Biochemist: How does a binder cover exposed hydrophobic side chains when acidic ones sit right beside them? That is the problem posed by this site on a ClpX C4-type zinc finger protein from an unclassified Nocardia.

The target sequence is: MSVEVEQSCSFCTKPSSAVRRLVAGPGVYICDECVALSATIIADVEAGTTPEQEAARRSRHPDYSAGEILTLLPAVAANAARVQADLAGWIGRLRAHGVDWPMIADTLGLDVDTTRRRFDGDV

The starting minibinder, of 90 residues, is: SSRLREALRRILREITRIAPNDPFYFPALRALYRALENESEFEDEEEAAATIAGMIEELLEDLQEKYGLSDEEVARIKELLREFKEAARQ

Structural biologist: The binder's first helix lies against target I41 and D44. Its second spans target F11, L37, Y64 and L72, and its third reaches target R60, P62 and E68. All structures and binding effects here are computed and await experimental testing. Each variant is built on, and compared with, the best design so far, the incumbent.

Biochemist: What do R13W and P23A do?

Structural biologist: They underperform the start in silico. R13, in helix 1, forms a salt bridge with target D44, and P23, in helix 2, rests against target L72. The variant has no reliably modelled binding arrangement, so I cannot say what the replacements touch.

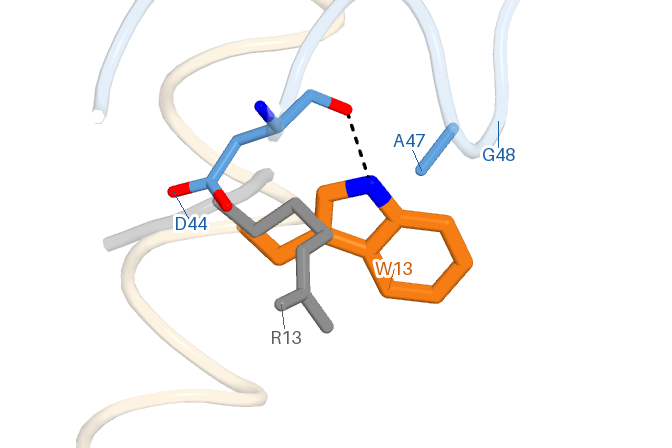
R13W near target D44, A47 and G48, with the old side chain gray, the new one orange and target residues blue. Only one of the repeated predictions is pictured each time, with dashes for its possible hydrogen bonds; only those that persist from model to model count as bonds in the text.

Biochemist: And P20A with F24L?

Structural biologist: A large predicted gain, making this the incumbent. In the loop before helix 2, P20 lies against target V45 and R57, whereas alanine only grazes I41 and V45. In helix 2, L24 keeps phenylalanine's contacts with target Y64 and E68 and adds T71 and L72. A branched aliphatic chain may fit there better than a flat ring, though either substitution could be responsible.

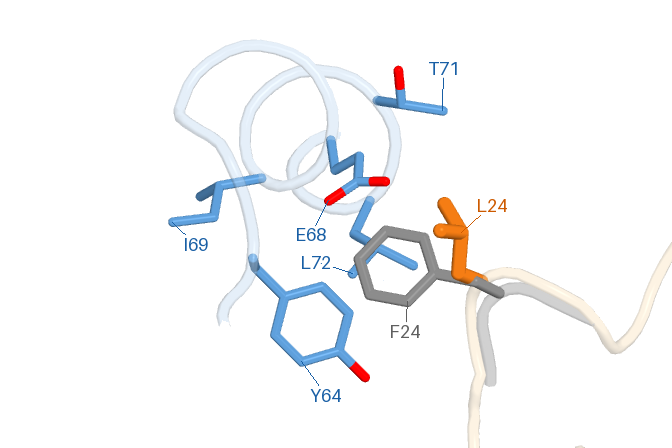
F24L among target Y64, E68, T71 and L72.

Biochemist: How about R9I, R30K and Y67Q?

Structural biologist: That variant is predicted to bind far worse. Isoleucine in helix 1 gives up R9's salt bridge to target D44, and glutamine in helix 3 keeps target R60 but loses tyrosine's contact with P62. K30, in helix 2, gains a salt bridge to target E33, apparently too little to compensate.

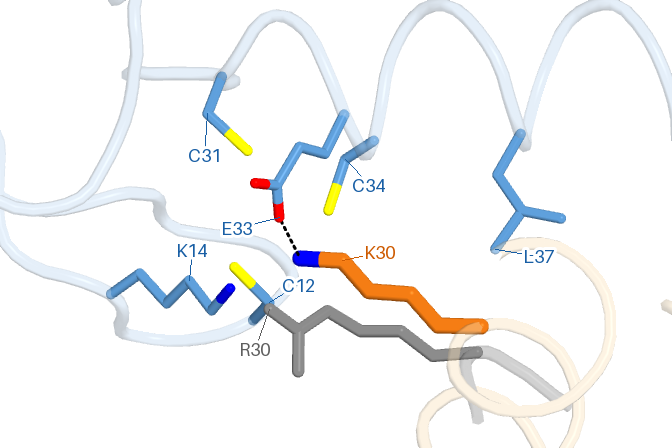
R30K beside target C12, K14, E33 and L37.

Biochemist: What happens with R9K, T16N and R17L, all in helix 1?

Structural biologist: They bring a predicted loss. K9 only brushes target D44, where arginine makes a salt bridge. Position 16 shifts from target I41 to V45, and position 17 trades a hydrogen bond to the backbone of target A47 for contact with T49. The weakened charge pairing is one plausible cause.

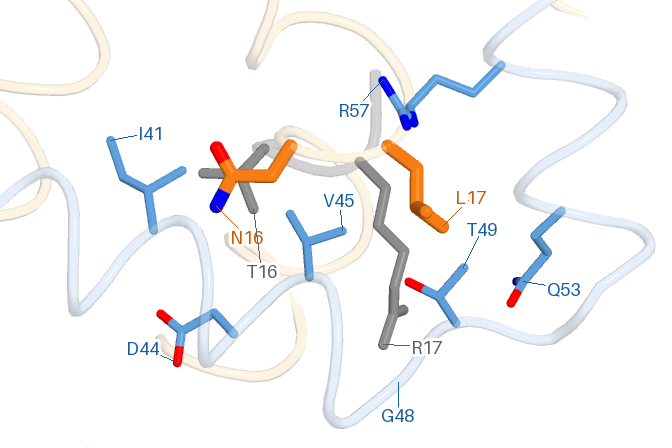
R17L and T16N near target I41, V45 and T49.

Biochemist: And P27R with E65R?

Structural biologist: This pair outperforms the incumbent in silico and is carried forward. Neither original residue contacts the target consistently. R27, in helix 2, just reaches target T71 and L72, while R65, in helix 3, forms a salt bridge with target E68 and a hydrogen bond to the D63 backbone. Reversing a negative charge beside this acidic stretch probably helps.

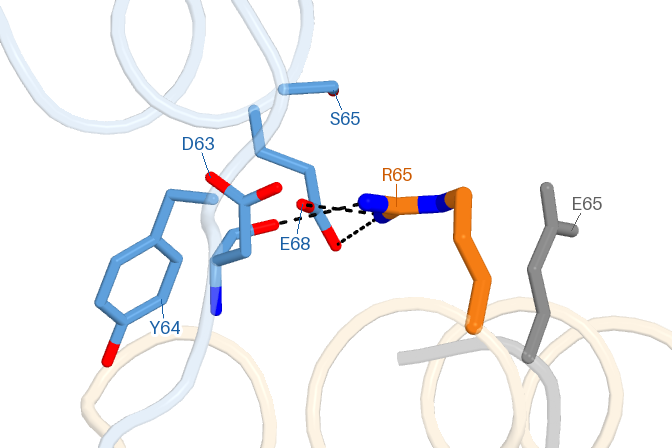
E65R beside target D63, Y64 and E68.

Biochemist: What comes of L24A and R27K?

Structural biologist: Predicted binding is worse. Alanine retains only L72 of leucine's target partners, and lysine loses arginine's light touch on target T71 and L72. A methyl group is probably too small to cover the patch.

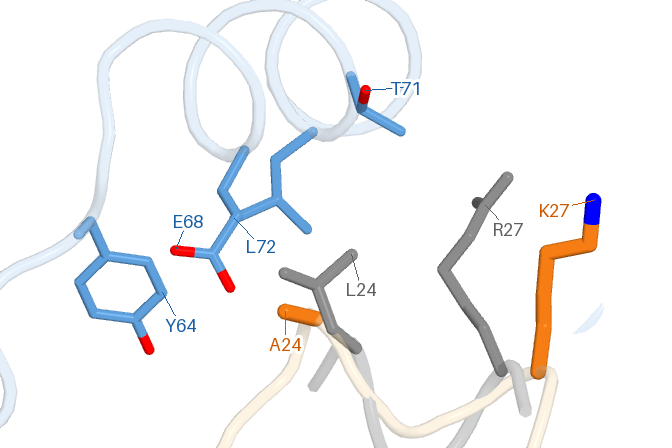
L24A and R27K opposite target Y64, E68, T71 and L72.

Biochemist: How does R27V with R65T fare?

Structural biologist: It underperforms in silico. Neither replacement holds a target contact, so the links to target E68 and the D63 backbone disappear. This supports the value of the arginines as a pair without separating their contributions.

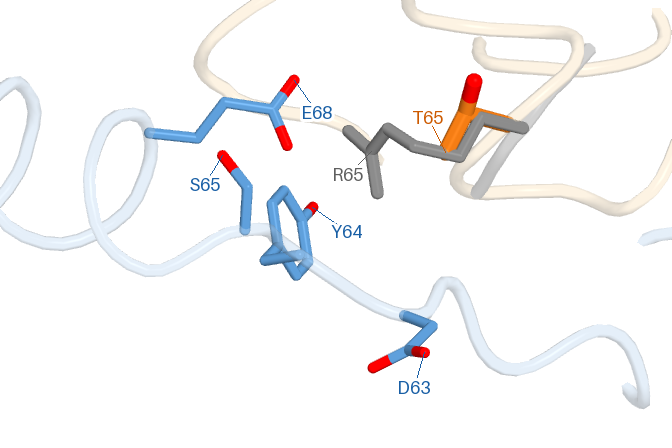
R65T near target D63 and E68.

Biochemist: Suppose L24A comes with L69E instead?

Structural biologist: That is also a predicted loss. A24 merely skims target L72, and glutamate in the loop after helix 3 loses leucine's slight contact with target R60, forming no salt bridge. Both alanine variants point to lost packing at position 24, although neither isolates it.

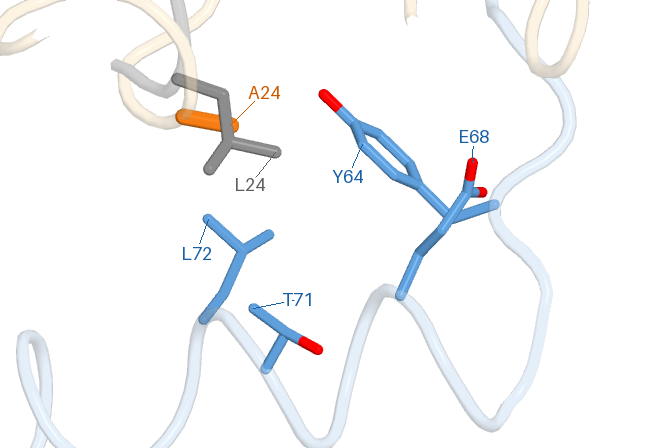
L24A facing target Y64, E68, T71 and L72.

Biochemist: What about R13Y, N21E and L69D?

Structural biologist: They underperform by a wide margin in silico. Y13 lies against target D44, A47 and G48 but cannot replace arginine's salt bridge to D44. In the binder's loops, E21 turns a faint contact with target R57 into a salt bridge, while D69 loses touch with target R60. The new contacts may be worth less than the charge pair they replace.

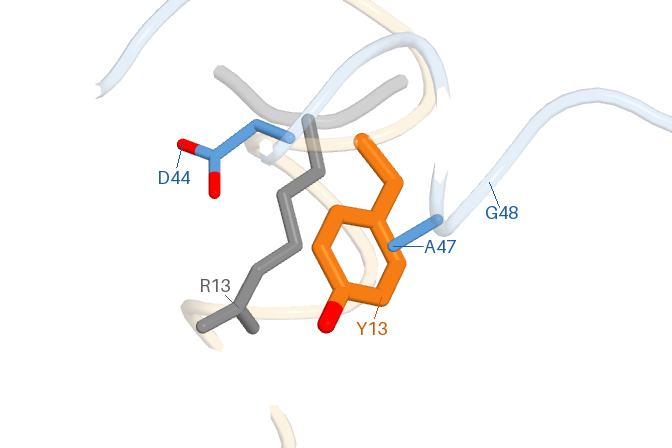
R13Y alongside target D44, A47 and G48.

Biochemist: And T16R with D62Y?

Structural biologist: The predicted loss is large. T16 sits against target I41 and D44; arginine forms a salt bridge with D44, but binder R9 loses its own, suggesting competition for one carboxylate. Y62, in helix 3, removes a negative charge near target E68 yet hardly touches that residue or target Y64.

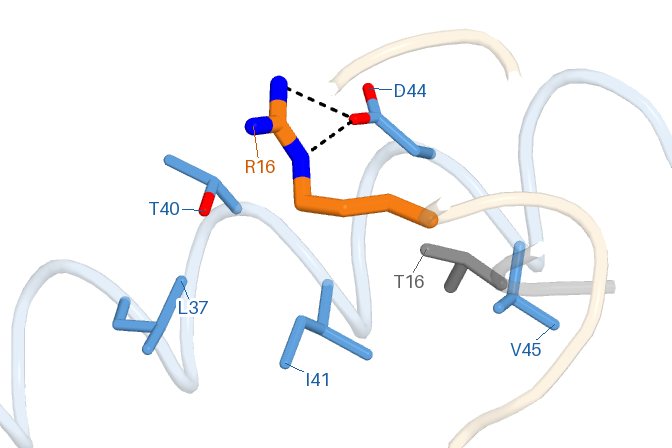
T16R near target T40, I41 and D44.

Biochemist: What do R3E and Y33R change?

Structural biologist: Predicted binding is essentially unchanged, so the incumbent stays. Position 3, in helix 1, has no lasting target contact either way. In helix 2, tyrosine's packing against target L37 gives way to glancing contacts with target E33, A36 and L37, so that ring seems dispensable.

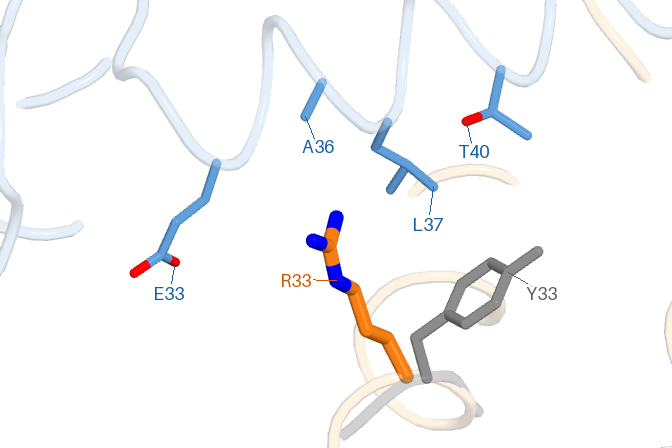
Y33R beside target E33, A36 and L37.

Biochemist: How do A20E, L24R and R34D compare?

Structural biologist: They are predicted to bind much worse. E20 gains a salt bridge with target R58 but approaches the acidic target E54. R24 pairs with target E68 while abandoning T71 and L72, and D34, in helix 2, removes a positive charge near target K14. New salt bridges may not repay the loss of leucine's nonpolar packing.

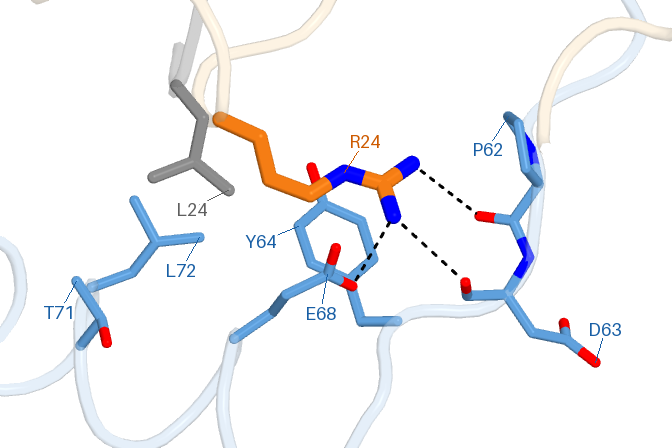
L24R among target D63, Y64, E68 and L72.

Biochemist: And R17L, Y33R and K66R together?

Structural biologist: A predicted gain, and all three join the incumbent. L17 lies against target G48 as arginine does, and R33 only grazes target A36 and L37. In helix 3, R66 keeps lysine's salt bridge to target E68 and its backbone hydrogen bond with D63. Binder R27 settles against target T71, but binder E73 loses its salt bridge to target R60. These contacts do not clearly explain the gain.

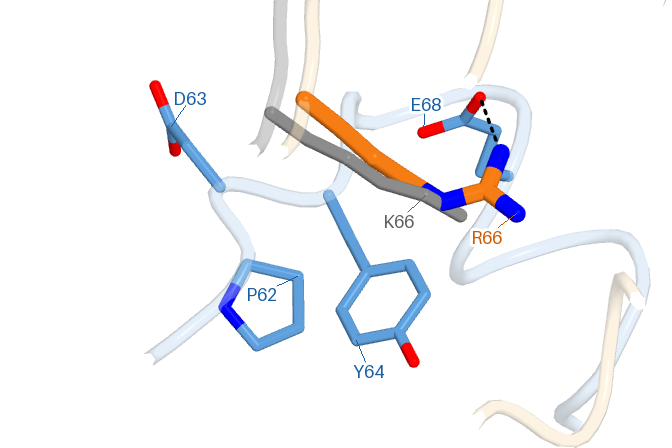
K66R next to target P62, D63, Y64 and E68.

Biochemist: What is the effect of L24W with F26Y?

Structural biologist: The variant underperforms heavily in silico. W24 stays on leucine's patch and adds hydrogen bonds to target T71 and the E68 backbone. Y26, in helix 2, meets target F11, C34, L37 and I41, just like phenylalanine. The contacts reveal little, though tryptophan's bulk or a hydroxyl in nonpolar surroundings could be costly.

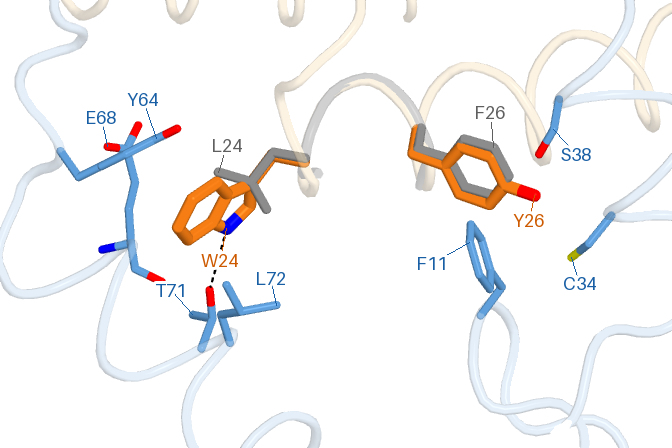
F26Y and L24W with target F11, C34, Y64, E68 and T71.

Biochemist: What about T16R with P23V?

Structural biologist: Predicted binding falls sharply. V23 keeps proline's contact with target L72 and adds Y64. R16 again pairs with target D44 while binder R9 loses that salt bridge. Seeing the same exchange alongside a different substitution strengthens the case for competition.

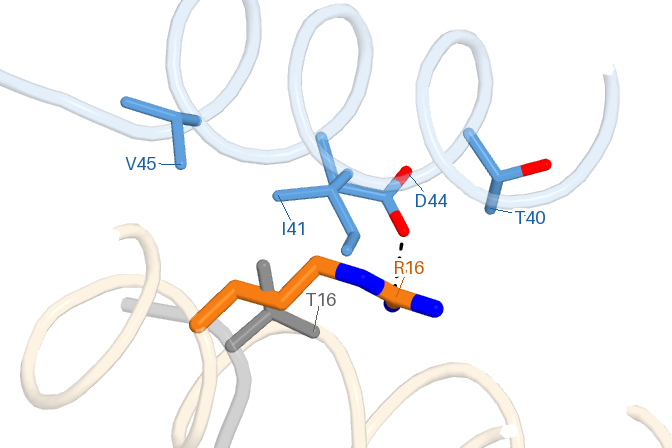
T16R facing target I41, D44 and V45.

Biochemist: And D22Y with Y67D?

Structural biologist: They give a large predicted loss. In the incumbent, loop residue D22 hydrogen-bonds to target Y64, and Y67 rests on target R60 and P62. Both interactions may matter, but the variant's placement is too uncertain to describe new contacts.

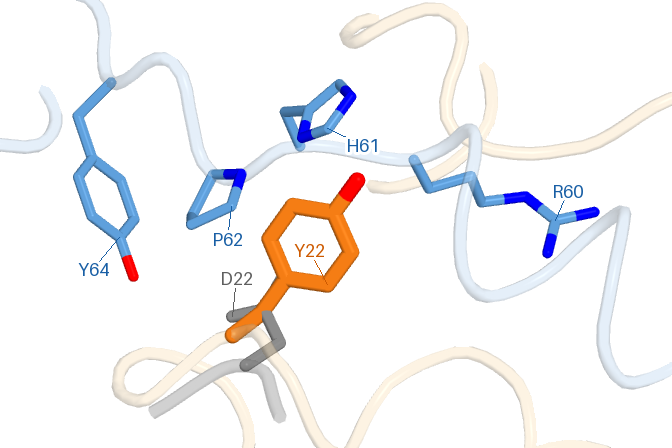
D22Y near target R60, P62 and Y64.

Biochemist: How does F26M with R27A do?

Structural biologist: It is expected to bind far worse. Methionine keeps target L37 and I41 but misses F11 and C34, and alanine loses arginine's contact with target T71. A flexible chain probably covers this hydrophobic surface less well than a phenyl ring, though both substitutions remove packing.

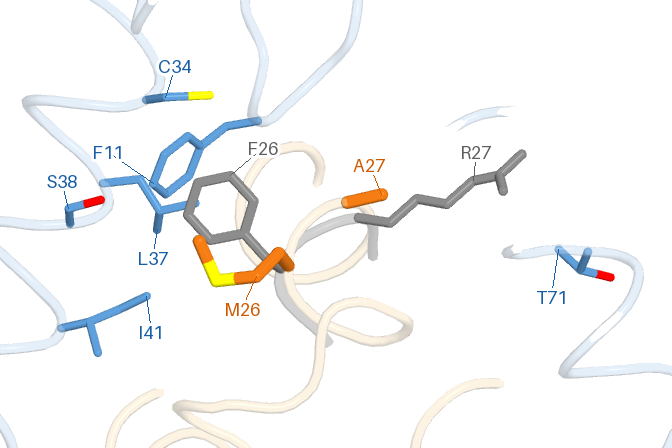
F26M and R27A with target F11, C34, L37, I41 and T71.

Biochemist: What about L24K and R30Y?

Structural biologist: That pair greatly underperforms in silico. K24 exchanges all of leucine's packing for a salt bridge to target E68. Y30 hydrogen-bonds to target K14 and E33 but gives up arginine's salt bridge to E33 and its contacts with target C12 and C34. Lost packing at both positions is a likely cause.

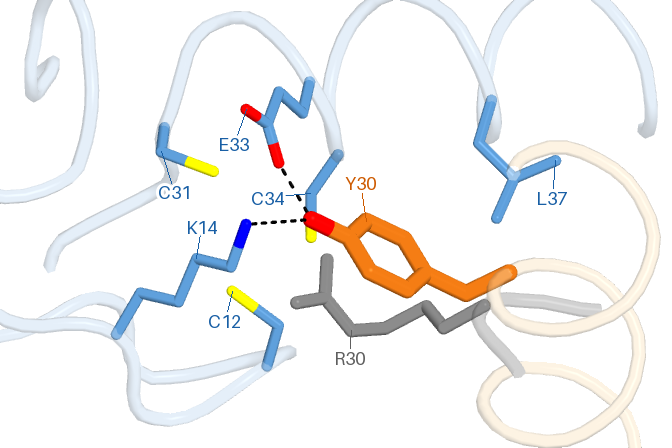
R30Y among target C12, K14, E33 and L37.

Biochemist: Which design is best overall?

Structural biologist: The one carrying R17L, P20A, F24L, P27R, Y33R, E65R and K66R. It is predicted to bind far better than the start, with a confidently modelled interface.

Its sequence is: SSRLREALRRILREITLIAANDPLYFRALRALRRALENESEFEDEEEAAATIAGMIEELLEDLQRRYGLSDEEVARIKELLREFKEAARQ

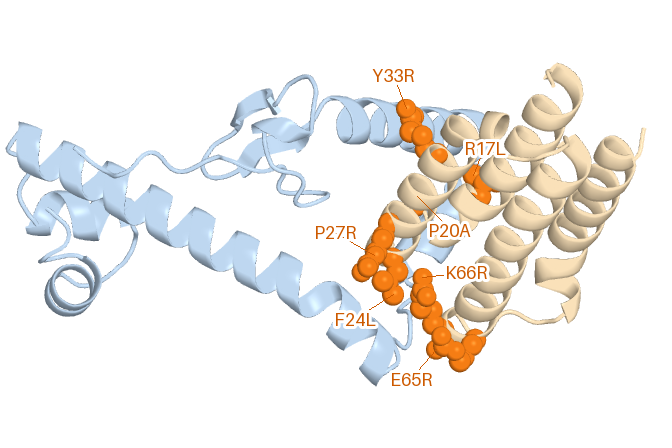
The whole final complex, with the target pale blue, the binder pale orange and side chains that differ from the start as orange spheres.

Biochemist: So what does this target want from a binder?

Structural biologist: The predictions favor two hydrophobic anchors bordered by positive charge, although the substitutions come in groups, so each preference is an inference. Binder position 24 suits leucine, spanning target Y64, E68, T71 and L72. Position 26 suits phenylalanine, against target F11, C34, L37 and I41.

Around them, the favored design sets arginines against the target's acids: binder R9 and R13 by D44, R30 by E33, and R65 and R66 by E68. It also keeps a compact threonine at 16, D22 as a hydrogen-bond partner for target Y64, R27 against target T71, and the ring of Y67 on target R60 and P62. Binder positions 3 and 33 appear more tolerant.

The predictions argue against tiny, charged or bulky aromatic residues at 24, methionine or tyrosine at 26, and arginine at 16. An extra salt bridge is not favored when it displaces an existing one or costs hydrophobic packing.